# Reading a binder against an immunity protein, one mutation at a time

The target is immunity protein 51 of a polymorphic toxin system, from Mycobacteriaceae.

Target sequence: MDPFFLDDEDPASVALLLSTGDLTVDAAVEAHGHTPNGDFWTGVAEYLISNYRPDLSDVFEFDPEAGTFAAYGNRDQLLALADLMRPAVTDSDAIGALISTATAAGHEFDD

Starting binder, an antibody Fv with heavy chain (H:) and light chain (L:), each numbered sequentially along the chain shown: VH: EVQLQQSGAELVKPGASVKLSCTASGFDITEDGIHWVKQRPEQGLEWIGRILPAVDITKYDPKFQGKATITADTSSNTAYLQLSSLTSEDTAVYYCARGKYFLYWGQGTTLTVSS VL: DIVLTQSQKFMSTSVGDRVSVTCKASQNLEDYFAWYQQKPGQSPKALIYSASNRASGVPDRFTGSGSGTDFTLTISNVQSEDLAEYFCQQALTLPRTFGGGTKLEIK

This is the structural model for those sequences.
Amino acid sequence: MDPFFLDDEDPASVALLLSTGDLTVDAAVEAHGHTPNGDFWTGVAEYLISNYRPDLSDVFEFDPEAGTFAAYGNRDQLLALADLMRPAVTDSDAIGALISTATAAGHEFDD
Amino acid sequence: EVQLQQSGAELVKPGASVKLSCTASGFDITEDGIHWVKQRPEQGLEWIGRILPAVDITKYDPKFQGKATITADTSSNTAYLQLSSLTSEDTAVYYCARGKYFLYWGQGTTLTVSS
Amino acid sequence: DIVLTQSQKFMSTSVGDRVSVTCKASQNLEDYFAWYQQKPGQSPKALIYSASNRASGVPDRFTGSGSGTDFTLTISNVQSEDLAEYFCQQALTLPRTFGGGTKLEIK
């Protein structure tokens, strides 16, 4: 699951979690004019879902905080979301390209 | 072998604070949740809260909000339970446990709050 | 909070007997349910998780059954070392909650 953590101790409230603010990609996020907080990564999730996995639209509840990305939903769908997001969370070039492409498409990050 | 080793018995005065420890061996505490449970004869087993050390997120039973603080130190593979403003109601055995099904329990720490 | 009720606080049995400890949940748990054994002076020990799976090292005379709201721990061929208190627990949500316990005495 790196860098994500799946909290499935409450099966009625399974969560995909990411501790934000100390990721290696943070510098790239800041260089592109964004704050790498929970709201930013929620925006990344929403962009990736709409563009690559529209079958995952409206299946998650997002509850970001300044230091945490959090998504709630079905376990298997959360694992799919983690796989979808992992390149952006771990590769500075990938997140930089994503921000550029998403911005050009009119996507707004709420960071 | 997976083990949870808890700190020794504590005798403390009302109004004080205490910090109990739970050290894991045989696994890294970032692999799972670490839970704390209080046991008194009349009240049975009561869940206090849980920490997810990998992401430093805690949840508490509302009854223990403001009483209990759960932390973890991943470098020492240790979880902690701090109890504040101690009263006789805090006299109990305190356990740590691993995972959602508590397959591994610490041996317990007896806390006695007495003047 | 999910309430777990163990209606029998005390049970008495003999070596070789079969005994059943019951637990009722205030809402549907599916199989998010566990049983623990606590011998005098010891910490709790996991017996059953996911309603019916034995924890490592637990003898096969311990069987968990049920789902939803009604759960049973059955001990066949009771042994003297089974003198303990038995607790149920729901694992569906936080806060975790426990039954009040059933003390098993061996005649």
């Amino acid at each position: 699951m790196d860098p994500f953590f799946l909290d499935d101790e409450d099966p009625a409230s399974v969560a995909l979690l990411l501790s934000t603010g100390d990721l290696t990609v943070d510098a790239a996020v800041e260089a592109h004019g964004h704050t790498p907080n929970g709201d930013f990564w929620t925006g990344v999730a929403e962009y990736l879902i709409s563009n690559y996995r529209p079958d995952l639209s409206d299946v998650f509840e997002f509850d970001p905080e300044a230091g945490t990305f959090a998504a709630y939903g079905n376990r298997d769908q959360l694992l799919a979301l983690a796989d979808l997001m992992r390149p952006a969370v771990t590769d500075s070039d990938a997140i930089g390209a994503l921000i550029s492409t998403a911005t050009a498409a009119g996507h707004e990050f709420d960071d | 072998e997976v083990q949870l080793q808890q700190s020794g018995a504590e005798l403390v005065k009302p109004g004080a604070s205490v910090k109990l420890s739970c050290t894991a061996s045989g696994f890294d505490i970032t692999e799972d949740g670490i839970h704390w449970v209080k046991q008194r004869p009349e009240q049975g087993l009561e869940w206090i809260g849980r920490i997810l050390p990998a992401v430093d997120i805690t949840k508490y039973d509302p009854k223990f909000q403001g009483k209990a603080t759960i932390t973890a130190d991943t470098s020492s593979n240790t979880a902690y339970l701090q109890l504040s403003s101690l009263t006789s109601e805090d006299t109990a055995v305190y356990y740590c446990a691993r995972g959602k099904y508590f397959l591994y329990w610490g041996q317990g720490t007896t806390l006695t709050v007495s003047s | 909070d999910i309430v777990l009720t163990q209606s029998q606080k005390f049970m008495s049995t003999s070596v070789g007997d079969r005994v059943s400890v019951t637990c009722k949940a205030s809402q549907n748990l599916e199989d998010y349910f566990a049983w623990y054994q606590q011998k005098p002076g010891q910490s709790p020990k996991a017996l059953i998780y996911s309603a019916s799976n034995r924890a490592s090292g637990v003898p096969d005379r311990f069987t968990g059954s049920g789902s939803g709201t009604d759960f049973t721990l059955t001990i066949s061929n009771v042994q003297s070392e089974d003198l303990a208190e038995y607790f149920c627990q729901q694992a569906l949500t936080l806060p975790r909650t426990f039954g009040g316990g059933t003390k098993l005495e061996i005649k």

Every structure and binding effect described here is computed; the effects are plausible, but none has been measured.

## CDR-H2 and CDR-H1 of the heavy chain

The first trial concerns H:Leu52, in CDR-H2. The incumbent, meaning the best design so far, is the starting binder. The modelling does not place it on the target with any confidence, so what this leucine touches cannot be read. The mutation swaps an oily side chain for a negatively charged one. Does H:p.Leu52Glu reduce binding to the target?

Prediction: Yes, it reduces it, and the incumbent stays. The mutant has no trustworthy placement either, so the contacts cannot explain the result. One possible reason is charge: the target's sequence is rich in aspartate and glutamate, which would tend to repel an added glutamate.

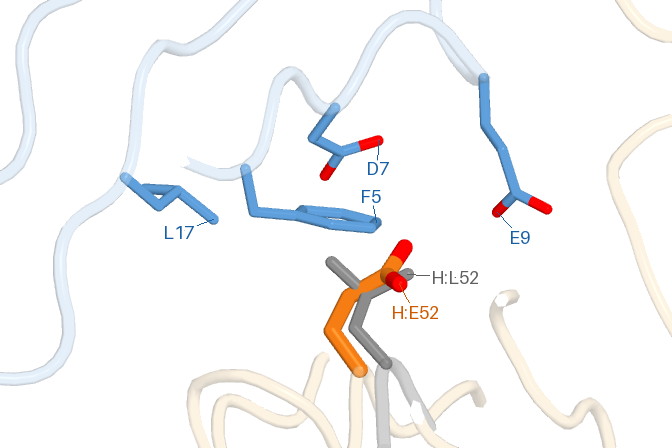
Close-up of H:p.Leu52Glu, with target residues Phe5, Asp7, Glu9 and Leu17 drawn; the old side chain is gray, the new one orange and the target's residues blue. Here and below, any dashes link polar atoms that lie close in one sampled model; only those that persist from model to model count as bonds in the text.

The next trial moves to H:Gly33, in CDR-H1. Glycine has no side chain to offer a partner, and the incumbent's contacts here are still unreadable. Serine adds a small hydroxyl group. H:p.Gly33Ser: keep or toss, binding-wise?

Prediction: Keep; binding improves, and the serine design becomes the incumbent. H:Ser33 now makes a hydrogen bond to the target's Glu9. A likely reason is that the small polar side chain gives this acidic residue a partner that glycine's lacks.

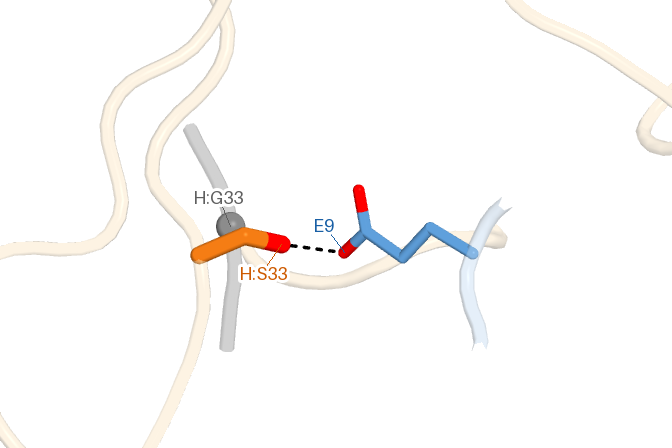
Close-up of H:p.Gly33Ser, with target residue Glu9 drawn.

Back to H:Leu52. In the new incumbent its contacts can be read: the leucine lies against Phe5 and Asp7 of the target. This mutation removes the side chain altogether. Relative to the incumbent, would H:p.Leu52Gly be expected to raise or lower binding to the target?

Prediction: Lower it, most likely, and by a large margin. The incumbent stays. The glycine variant no longer has a reliable placement, so its own contacts are unknown. The probable reason is the loss of the leucine's bulk, which had been resting on Phe5 and Asp7.

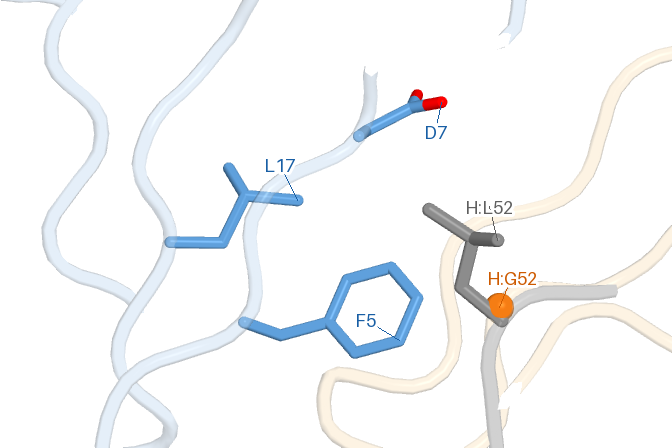
Close-up of H:p.Leu52Gly, laid onto the earlier design's pose, with target residues Phe5, Asp7 and Leu17 drawn.

## The third loops, CDR-H3 and CDR-L3

H:Lys100 sits in CDR-H3. In the incumbent it forms a salt bridge with the target's Asp8 and also rests against Glu9. Asparagine is polar but carries no charge. Would H:p.Lys100Asn make the binder better?

Prediction: Probably not; it looks far worse, and the incumbent stays. The model cannot settle on a placement for this variant, so no new contacts can be listed. The loss of positive charge is a reasonable suspect, since a neutral side chain cannot form a salt bridge with Asp8.

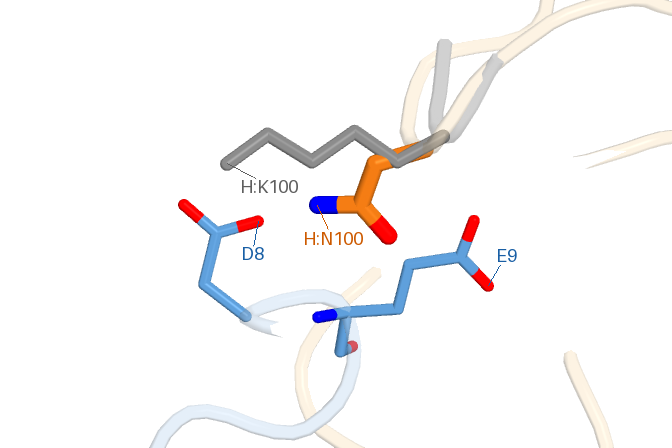
Close-up of H:p.Lys100Asn, with target residues Asp8 and Glu9 drawn.

The next trial keeps the positive charge at the same position but changes the group that carries it. The lysine being replaced is the one just described, paired with Asp8 and lying against Glu9. How would H:p.Lys100Arg change the binder's engagement with the target?

Prediction: It weakens engagement, so the lysine remains. The contacts do not explain this. H:Arg100 keeps the salt bridge with Asp8 and the contact with Glu9, and its side chain even adds a hydrogen bond to the backbone of Asp8. Perhaps arginine's larger head group fits less comfortably here, but that is only a guess.

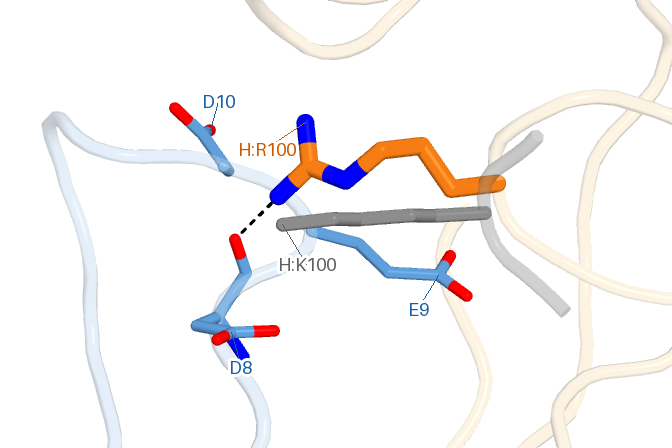
Close-up of H:p.Lys100Arg, with target residues Asp8, Glu9 and Asp10 drawn.

On the light chain, L:Arg96 sits in CDR-L3, where its side chain hydrogen-bonds to the backbone of the target's Glu9. Tyrosine is also able to hydrogen-bond, but it is aromatic and uncharged. Does L:p.Arg96Tyr give this binder better affinity for the target than the incumbent has?

Prediction: No, about equal affinity, and the incumbent stays. L:Tyr96 makes the same kind of hydrogen bond to the backbone of Glu9. That shared bond probably accounts for the even result, and it suggests that positive charge is not essential at this spot.

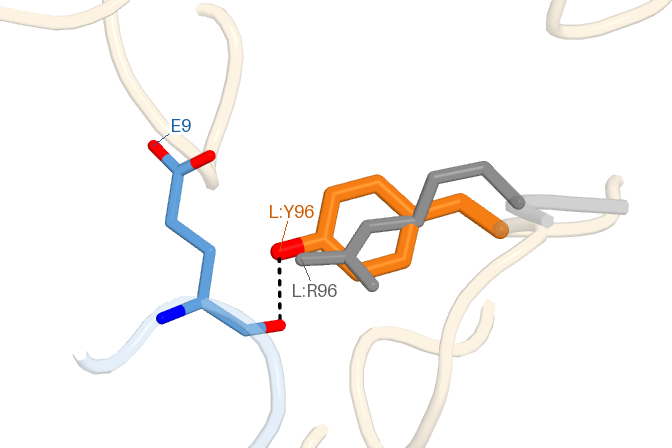
Close-up of L:p.Arg96Tyr, with target residue Glu9 drawn.

## The tip of CDR-H2 and its neighbour in CDR-H3

H:Val55, in CDR-H2, lies against Leu17 and Ser19 of the target. Phenylalanine is also hydrophobic, but larger and aromatic. Does H:p.Val55Phe reduce binding to the target?

Prediction: No, it increases it, and the phenylalanine design becomes the incumbent. H:Phe55 still covers Leu17 and Ser19, and now reaches Phe5 and Leu18 as well. The likely reason is size: a bigger hydrophobic side chain can cover more of this largely oily patch.

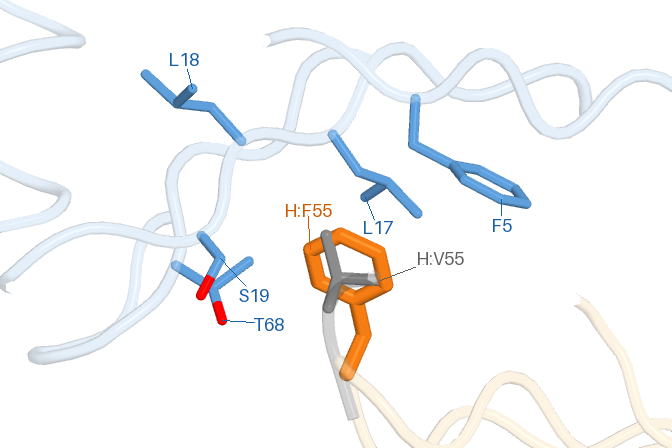
Close-up of H:p.Val55Phe, with target residues Phe5, Leu17, Leu18, Ser19 and Thr68 drawn.

H:Gly99 is next to the important lysine in CDR-H3, yet it only grazes the target's Glu9. The mutation puts a negative charge there. H:p.Gly99Asp: keep or toss, binding-wise?

Prediction: Either. Binding is unaffected, and the incumbent is retained. H:Asp99 also does no more than graze Glu9. With so little contact before or after, there is probably not much for the mutation to change.

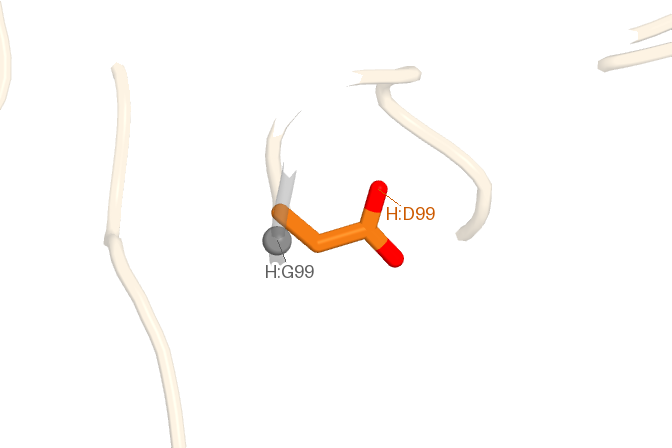
Close-up of H:p.Gly99Asp, with no target residue close enough to be drawn.

H:Phe55 now lies against Phe5, Leu17, Leu18 and Ser19 of the target. Tyrosine has the same aromatic ring plus a hydroxyl group. Relative to the incumbent, would H:p.Phe55Tyr be expected to raise or lower binding to the target?

Prediction: Lower it, most likely, so the phenylalanine stays. H:Tyr55 touches the same four residues, which means the contacts alone do not explain the drop. One plausible reason is that the added polar group is poorly suited to mostly hydrophobic surroundings.

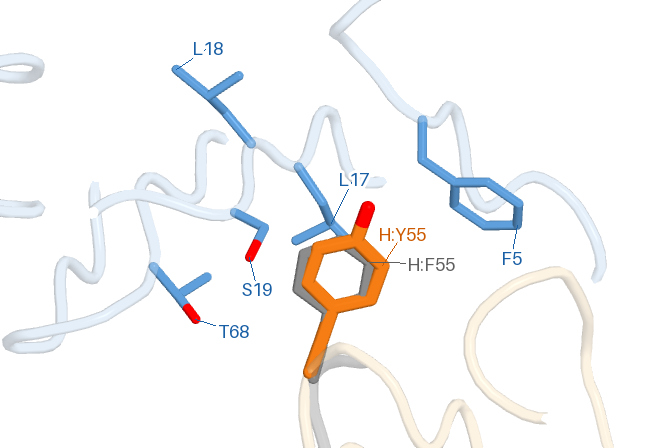
Close-up of H:p.Phe55Tyr, with target residues Phe5, Leu17, Leu18, Ser19 and Thr68 drawn.

## Across the heavy-chain loops

H:His35, in CDR-H1, makes a hydrogen bond to the target's Glu9. Asparagine is polar too, but smaller. Would H:p.His35Asn make the binder better?

Prediction: Probably not; it looks worse, and the incumbent stays. H:Asn35 has no lasting contact with the target. The shorter side chain may simply fail to reach Glu9, which would forfeit the hydrogen bond.

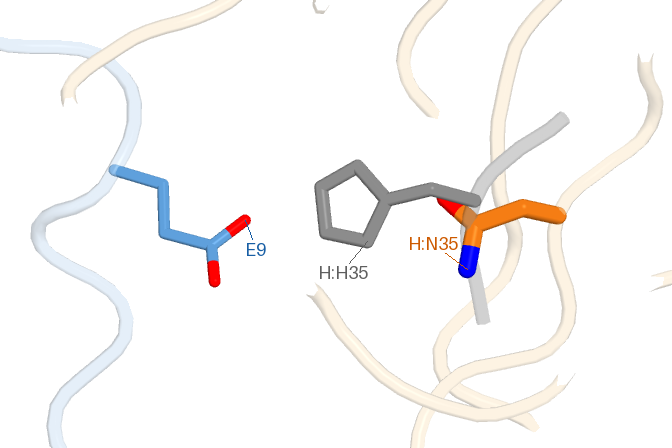
Close-up of H:p.His35Asn, with target residue Glu9 drawn.

The next trial makes two mutations together. H:Asp28, in CDR-H1, has no lasting contact with the target, and H:Gly99 makes only its slight contact with Glu9. How would H:p.Asp28Pro combined with H:p.Gly99Asp change the binder's engagement with the target?

Prediction: It leaves engagement unchanged, and the incumbent stays. Neither H:Pro28 nor H:Asp99 holds a lasting contact. The likely explanation is that both sites lie at the margin of the interface, in keeping with the even result for H:p.Gly99Asp alone.

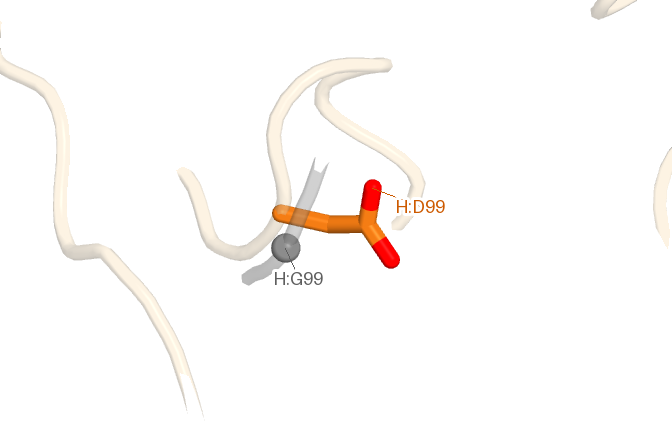
Close-up of H:p.Gly99Asp from the paired trial, with no target residue close enough to be drawn.

H:Asp56 is the direct neighbour of H:Phe55 in CDR-H2, but it has no lasting contact with the target. Glycine removes its side chain and its charge. Does H:p.Asp56Gly give this binder better affinity for the target than the incumbent has?

Prediction: No, about equal affinity, and the incumbent stays. H:Gly56 makes no lasting contact either. The aspartate's side chain was probably contributing little, so little is lost with it.

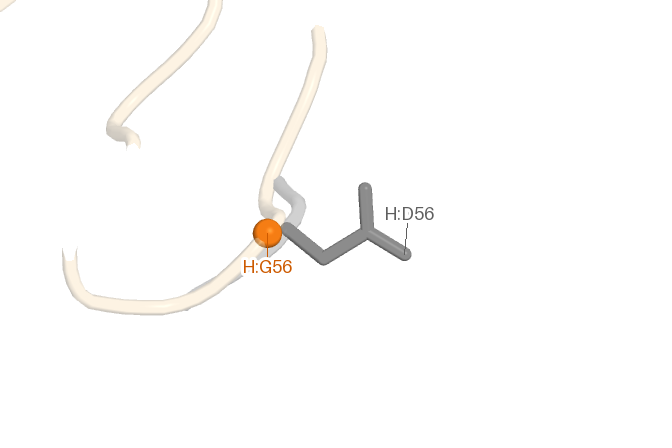
Close-up of H:p.Asp56Gly, with no target residue close enough to be drawn.

## CDR-H3 beside CDR-L3

H:Lys100 returns, still bridged to the target's Asp8 and resting against Glu9. Isoleucine offers hydrophobic bulk without charge. Does H:p.Lys100Ile reduce binding to the target?

Prediction: Yes, it reduces it, by a large margin, and the lysine stays. H:Ile100 still lies against Glu9, but the salt bridge with Asp8 is gone. Nearby, H:Ser33 and H:His35 lose their hydrogen bonds to Glu9, while L:Arg96 trades its hydrogen bond to that residue's backbone for a salt bridge with Glu9. The missing charge opposite Asp8 is the likeliest cause.

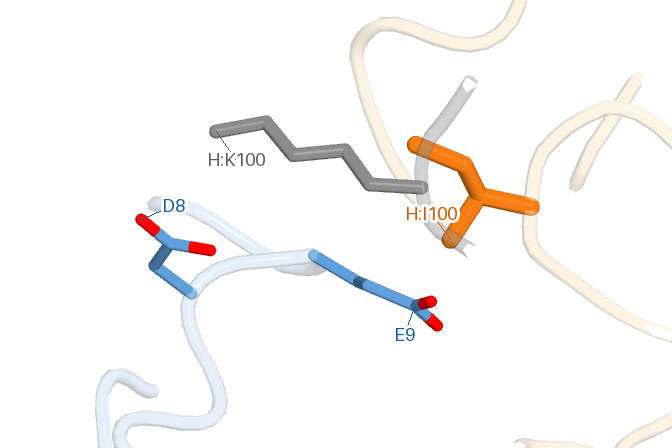
Close-up of H:p.Lys100Ile, with target residues Asp8 and Glu9 drawn.

Another paired trial joins the two chains. H:Gly99 grazes Glu9, and L:Pro95, in CDR-L3, has no lasting contact with the target. H:p.Gly99Asp with L:p.Pro95Leu: keep or toss, binding-wise?

Prediction: Keep; binding improves, and the double mutant becomes the incumbent. The new side chains touch the target no more than the old ones did. The changes appear elsewhere: the backbone of H:Lys100 gains a hydrogen bond to Glu9, L:Tyr32 comes to rest on Pro11, and H:Lys59 loses a salt bridge with Asp10. Since H:p.Gly99Asp alone is neutral, the gain may come from L:Leu95 or from the pair acting together; L:p.Pro95Leu is not tried alone.

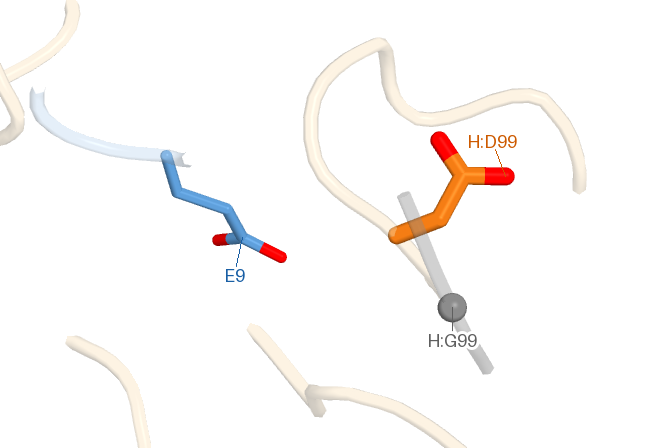
Close-up of H:p.Gly99Asp from the paired trial, with target residue Glu9 drawn.

In this incumbent, H:Lys100 has its salt bridge with Asp8, its backbone hydrogen bond to Glu9 and its contact against Glu9. The mutation reverses the side chain's charge. Relative to the incumbent, would H:p.Lys100Asp be expected to raise or lower binding to the target?

Prediction: Lower it, most likely, and by a large margin; the incumbent stays. H:Asp100 keeps the backbone hydrogen bond and the contact with Glu9, but it now sits close to Asp8 with the same negative charge. Repulsion in place of attraction is the probable reason.

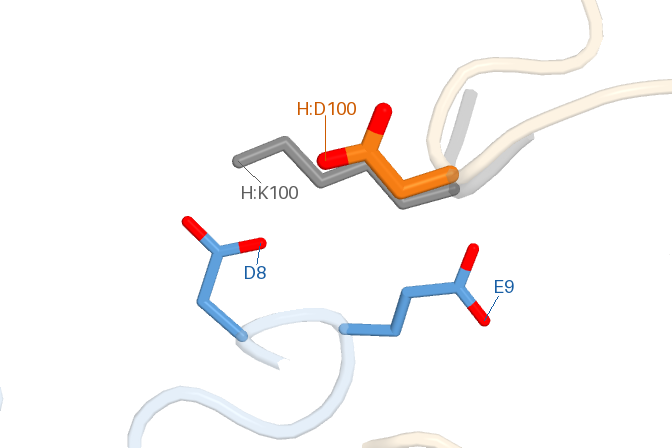
Close-up of H:p.Lys100Asp, with target residues Asp8 and Glu9 drawn.

The overall best design therefore carries H:p.Gly33Ser, H:p.Val55Phe, H:p.Gly99Asp and L:p.Pro95Leu, and is predicted to bind far better than the starting binder.

Final binder: VH: EVQLQQSGAELVKPGASVKLSCTASGFDITEDSIHWVKQRPEQGLEWIGRILPAFDITKYDPKFQGKATITADTSSNTAYLQLSSLTSEDTAVYYCARDKYFLYWGQGTTLTVSS VL: DIVLTQSQKFMSTSVGDRVSVTCKASQNLEDYFAWYQQKPGQSPKALIYSASNRASGVPDRFTGSGSGTDFTLTISNVQSEDLAEYFCQQALTLLRTFGGGTKLEIK

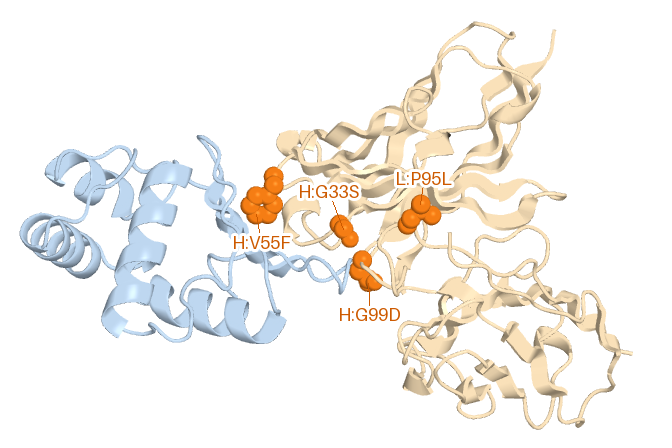
The whole final complex, with the target in pale blue, the binder in pale orange and the side chains that differ from the start as orange spheres.

## What this target wants from a binder

The predictions favor a binder that answers two neighbouring features: an acidic stretch, Asp7 to Asp10, and a largely hydrophobic patch formed by Phe5, Leu17 and Leu18, with Ser19 beside it.

For the acidic stretch, H:100 is the most clearly tested position. It favors lysine specifically: arginine is predicted to be worse despite its charge, and asparagine, isoleucine and aspartate far worse. H:33 favors serine over glycine, and H:35 favors histidine over asparagine, each with a hydrogen bond to Glu9. H:Arg50 is modelled in salt bridges with Asp7 and Glu9, though no trial tests it. At L:96, arginine and tyrosine look interchangeable.

For the hydrophobic patch, H:55 favors phenylalanine over both valine and tyrosine, so size helps while an added hydroxyl does not. H:52 favors leucine over glycine or glutamate. H:Ile57, also untested, is modelled against Leu17.

The main things to avoid are losing or reversing the charge at H:100 and cutting away the hydrophobic bulk at H:52. An added acid is a risk where it would face the acidic stretch, but not everywhere, since H:Asp99 is tolerated. H:56 appears free to vary, as does H:28, though that one is tried only alongside H:p.Gly99Asp. L:Leu95 remains promising but unproven, because its benefit is never separated from that of its partner.